# Side-chain replacements in a nanobody against a DUF302 protein

The target is a DUF302 domain-containing protein from Pseudomonadota.

Target sequence: MKMVRVLFAGAVAILWAGAASADVVSAKAKGSYGEVKDSVVLAIQAKGFKIDYTAHIGNMLERTGKDVGSTKRVFGNAEALQFCSAVVSRKMMEDKASNIAYCPYVIALYTLPDDPKTVYVVYRRGLPDVDALLAGIVKEALQ

Starting nanobody, numbered sequentially: EVQLVESGGGLVQAGGSLRLSCVASGIINSNTFMAWYRQPPGNERDWVATILDRYTEYADSVKGRFTVSRDNAKNTLYLQMNSLEPEDTATYYCWDFRRLIWGQGTLVTVSS

All structures and binding effects described here are computed rather than measured.

## 1. Positions 31 and 98

The first mutant changes the binder from N to F at position 31 (CDR1) and R to H at position 98 (CDR3). N31 has no steady target contact, while R98 forms a salt bridge with target D129.

This mutant is predicted to bind more tightly and becomes the reference. H98 hydrogen-bonds to D129 and lies against target P128 and A132, while F31 makes no lasting contact. Binder F33 and F97 loosen from A132, and binder Y37 loses its hydrogen bond to target K47. The compact ring of H98 may fit better, but neither replacement is tested alone.

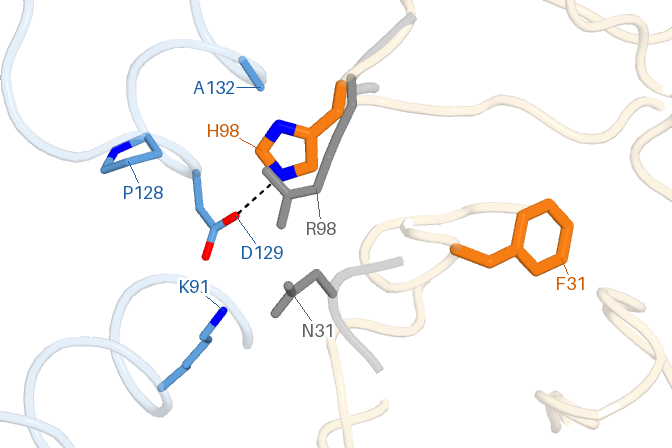
R to H at 98 and N to F at 31 with target P128, D129 and A132, showing old side chains in gray, new ones in orange and target residues in blue. Only one of the repeated predictions is pictured each time, with dashes for its possible hydrogen bonds; the text goes by what most predictions agree on, which may be fewer bonds.

## 2. Positions 33 and 95

The replacements are F to P at position 33 and W to L at position 95 (CDR3). F33 rests on target V88, D129 and L133, while W95 grazes target K47 and G136.

Predicted affinity falls sharply, and no reliable binding mode emerges. Two aromatic rings are lost, and proline may also distort the backbone; either change could be responsible.

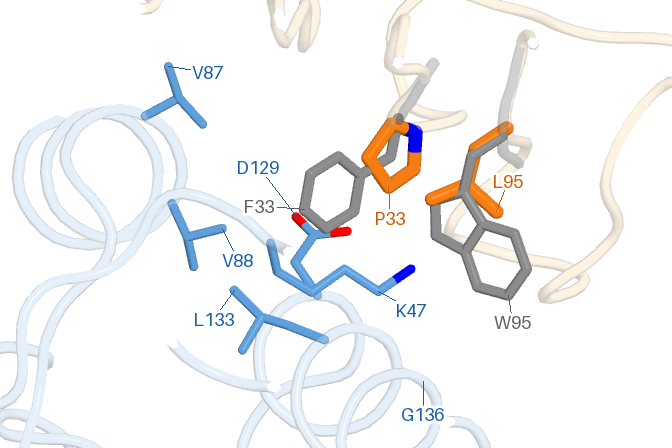
F to P at 33 and W to L at 95, overlaid on the reference near target K47, V88 and L133.

## 3. Position 52

This mutant carries L to R at position 52 (CDR2), where leucine sits against target V87, V88, K91 and D129.

With this replacement, affinity will probably drop steeply. The complex cannot be modelled with confidence. A long, positive side chain is plausibly ill suited to two valines and a lysine, despite the nearby aspartate.

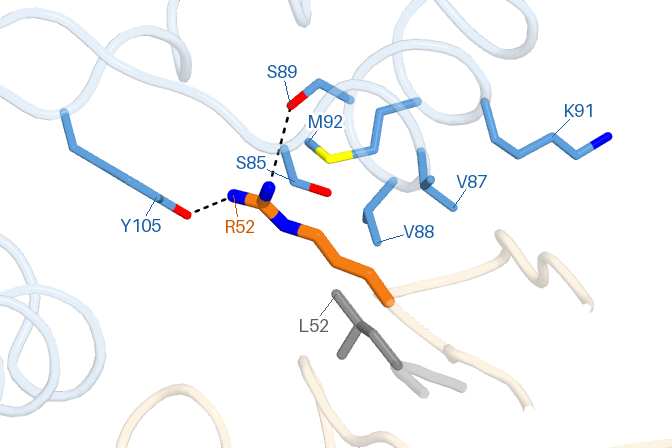
L to R at 52 with target V87, V88 and K91.

## 4. Positions 33 and 98

Here F to I at position 33 accompanies H to R at position 98. F33 covers target V88, D129 and L133; H98 touches target P128 and A132 and hydrogen-bonds to D129.

The model estimates greatly diminished binding and finds no dependable orientation. Because the starting design accommodates R98, suspicion falls on I33, which lacks a flat ring, although the effects are not separated.

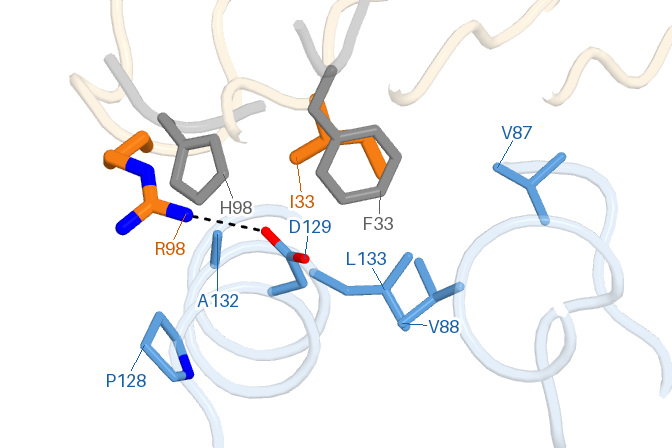
F to I at 33 and H to R at 98 with target V88, D129 and L133.

## 5. Positions 55 and 95

The replacements are Y to F at position 55 (CDR2) and W to R at position 95. Y55 lies along target V87, R90, K91 and E94, hydrogen-bonding to E94. W95 lightly touches target K47 and G136.

The prediction is far weaker binding, with the binder's placement unresolved. F55 lacks the hydroxyl for that hydrogen bond, and R95 may bring positive charge near K47. Either could contribute.

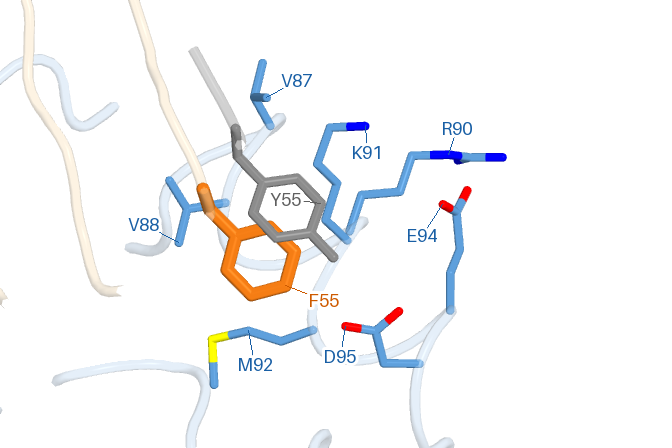
Y to F at 55 with target V87, R90, K91 and E94.

## 6. Position 54

This mutant carries R to K at position 54 (CDR2), where arginine forms a salt bridge with target E94.

Computed affinity is essentially level, and the reference is retained. K54 only brushes E94, suggesting that the bridge adds little or that a nearby positive charge suffices.

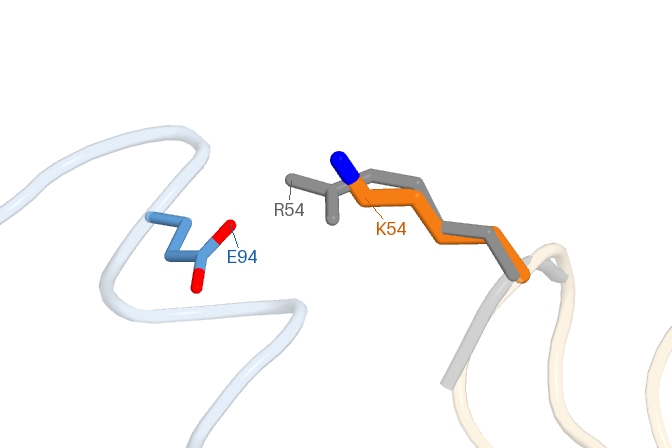
R to K at 54 with target E94.

## 7. Positions 97 and 98

In CDR3, F to H at position 97 joins H to L at position 98. F97 skims target A132 and L133, while H98 hydrogen-bonds to target D129 and touches P128 and A132.

The mutant is predicted to bind much less tightly and has no well-defined placement. Leucine cannot supply the side-chain hydrogen bond, and H97 may be too small and polar for its site.

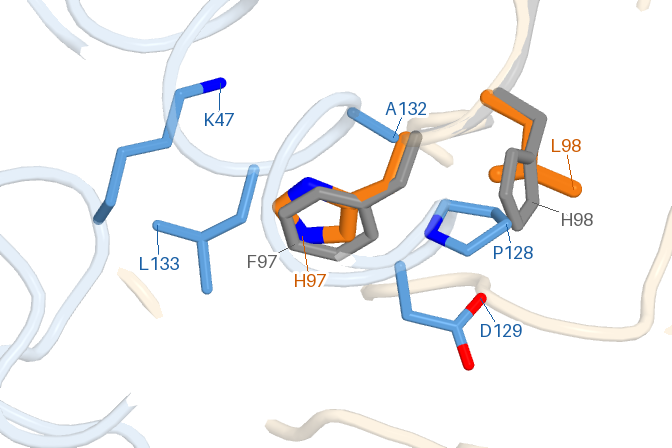
F to H at 97 and H to L at 98, overlaid on the reference near target D129, A132 and L133.

## 8. Positions 53 and 100

The replacements are D to W at position 53 (CDR2) and L to Q at position 100 (CDR3). D53 forms a salt bridge with target K91. L100 rests on target A135 and makes a backbone hydrogen bond to K139.

Modelled affinity decreases greatly, and no convincing complex forms. Removing a charge pair and making a hydrophobic contact polar are both plausible causes.

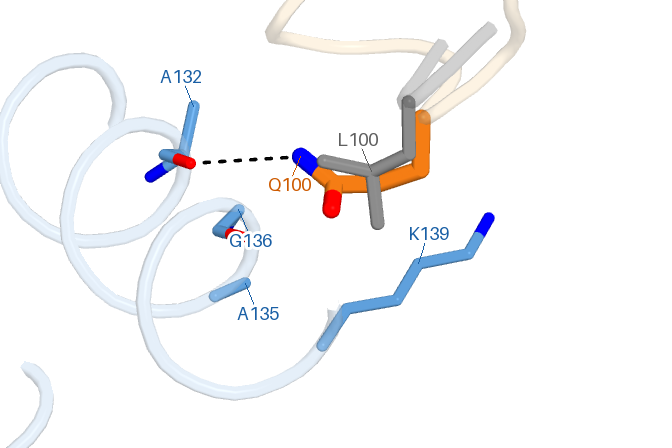
L to Q at 100 with target A135, G136 and K139.

## 9. Position 97

This mutant carries F to L at position 97, where the ring only just reaches target A132 and L133.

Affinity is expected to fall a long way, and the binding mode becomes uncertain. Such light contacts do not explain so large a loss. Perhaps the ring supplies necessary bulk or supports CDR3.

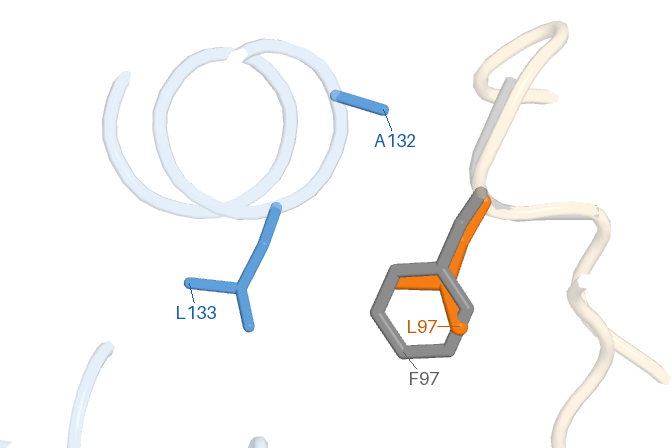
F to L at 97, overlaid on the reference near target A132 and L133.

## 10. Positions 52 and 97

Here L to V at position 52 accompanies F to A at position 97. L52 contacts target V87, V88, K91 and D129, and F97 grazes target A132 and L133.

The model estimates a large loss of binding. V52 keeps only V87 and K91, and A97 scarcely reaches A132. Shortening both side chains probably leaves the interface underfilled.

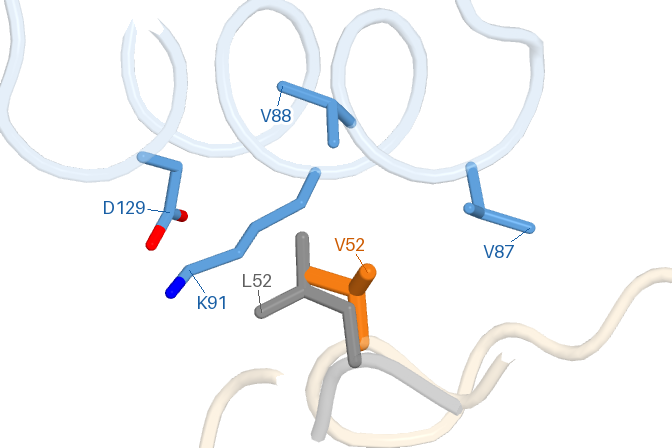
L to V at 52 with target V87, V88, K91 and D129.

## 11. Position 97

The replacement is F to W at position 97, whose phenyl ring has marginal contact with target A132 and L133.

The prediction is tighter binding, and this mutant becomes the reference. W97 packs against target K47, F49, L133 and G136. Binder Y37 gains a hydrogen bond to the K47 backbone, binder W95 settles against K47, and binder L100 reaches G136, although H98 loses target P128. The larger ring appears to fill space that smaller residues leave empty.

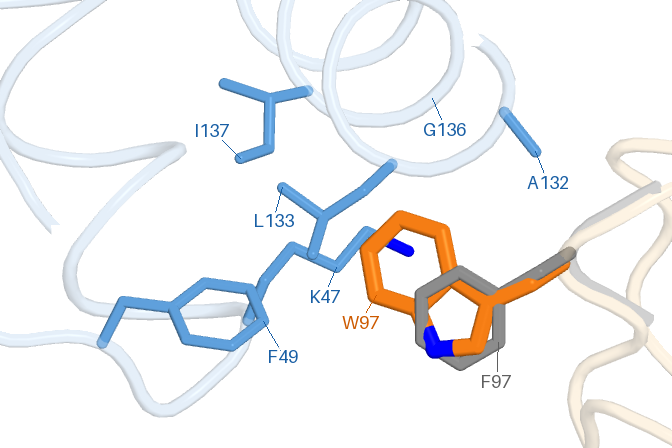
F to W at 97 with target K47, F49, L133 and G136.

## 12. Positions 55 and 57

In CDR2, Y to G at position 55 joins E to D at position 57. Y55 spans target V87, R90 and K91 and hydrogen-bonds to E94, while E57 brushes target A86 and V87.

Computed affinity is far lower, without a trustworthy binding mode. Removing the entire tyrosine side chain seems the likelier cause, though D57 may contribute.

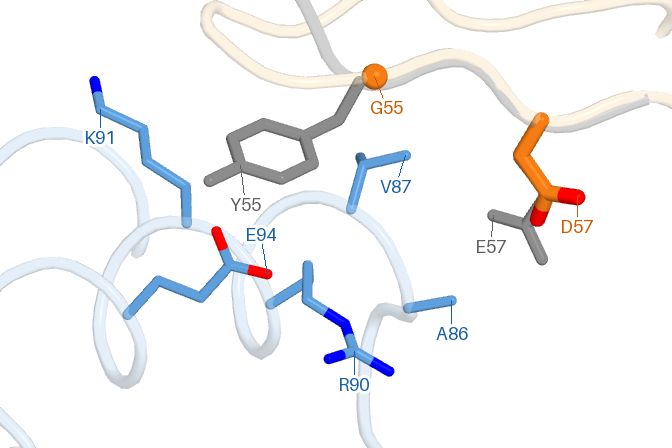
Y to G at 55 and E to D at 57, overlaid on the reference near target V87, K91 and E94.

## 13. Positions 52 and 56

The replacements are L to Y at position 52 and T to Y at position 56, both in CDR2. L52 meets target V87, V88, K91 and D129; T56 grazes V87.

The mutant is predicted to bind less tightly. Y52 keeps all four contacts and adds a hydrogen bond to D129, while Y56 still only grazes V87. However, binder F33 loses D129 and binder D53 loses its salt bridge with K91, suggesting that the added bulk displaces neighbours.

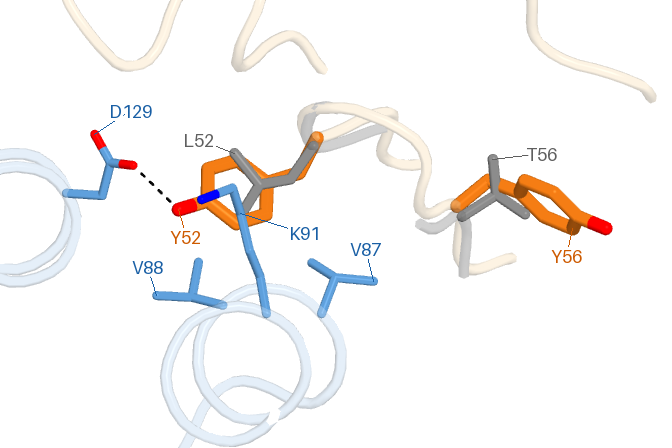
L to Y at 52 and T to Y at 56 with target V87, V88, K91 and D129.

## 14. Positions 52 and 53

Here L to Q at position 52 accompanies D to A at position 53. L52 lies on target V87, V88, K91 and D129, and D53 pairs with the charge of K91.

Modelled affinity decreases sharply, leaving no credible orientation. A polar amide probably suits the valines poorly, and alanine cannot form the salt bridge; their shares are unknown.

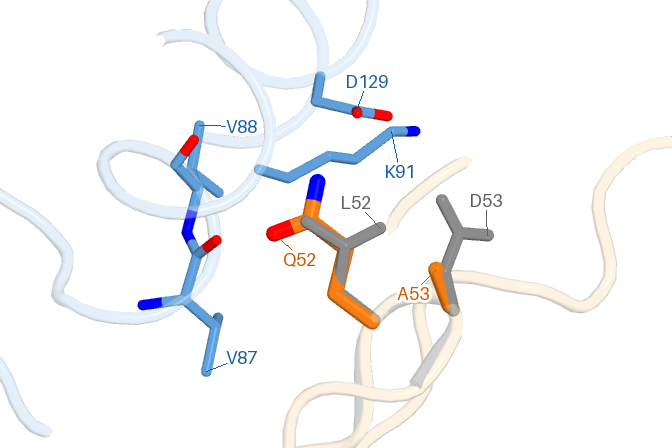
L to Q at 52 and D to A at 53, overlaid on the reference near target V87, V88 and K91.

## 15. Positions 53 and 57

The replacements are D to E at position 53 and E to T at position 57. D53 forms a salt bridge with target K91, while E57 lightly touches target A86 and V87.

Affinity will probably decrease. E53 preserves the bridge and T57 packs against V87, so the contacts offer no clear explanation.

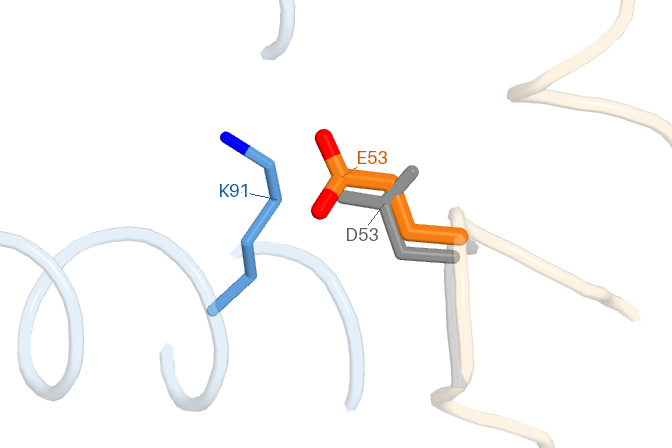
D to E at 53 with target K91.

## What the predictions favor

The best design is mutant 11, carrying F31, W97 and H98. It is predicted to bind far better than the starting nanobody, with a moderately confident interface.

Final sequence: EVQLVESGGGLVQAGGSLRLSCVASGIINSFTFMAWYRQPPGNERDWVATILDRYTEYADSVKGRFTVSRDNAKNTLYLQMNSLEPEDTATYYCWDWHRLIWGQGTLVTVSS

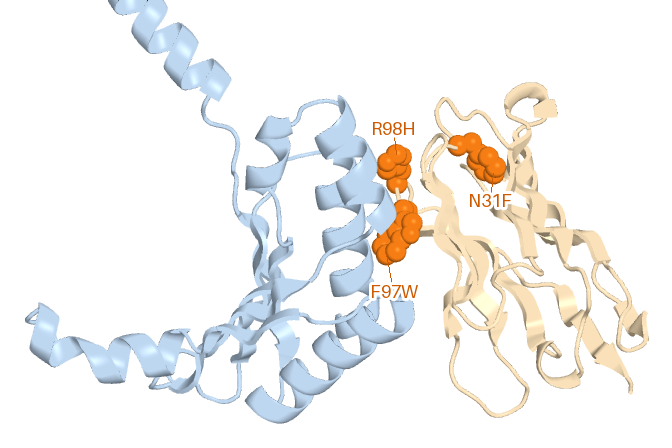
The final complex, with the target pale blue, the binder pale orange and side chains differing from the start as orange spheres.

The predictions favor a large aromatic at binder position 97, with tryptophan reaching target K47, F49, L133 and G136 and flanked by binder Y37, W95 and L100. They also favor leucine at 52 against target V87 and V88. Evidence from paired replacements, which is less decisive, supports F33 on target V88, D53 opposite K91, Y55 bonded to E94 and H98 bonded to D129. Position 54 accepts arginine or lysine.

The changes to avoid are a smaller side chain at 97, arginine at 52 and, more tentatively, other departures from leucine there or removal of the rings at 33, 55 and 95.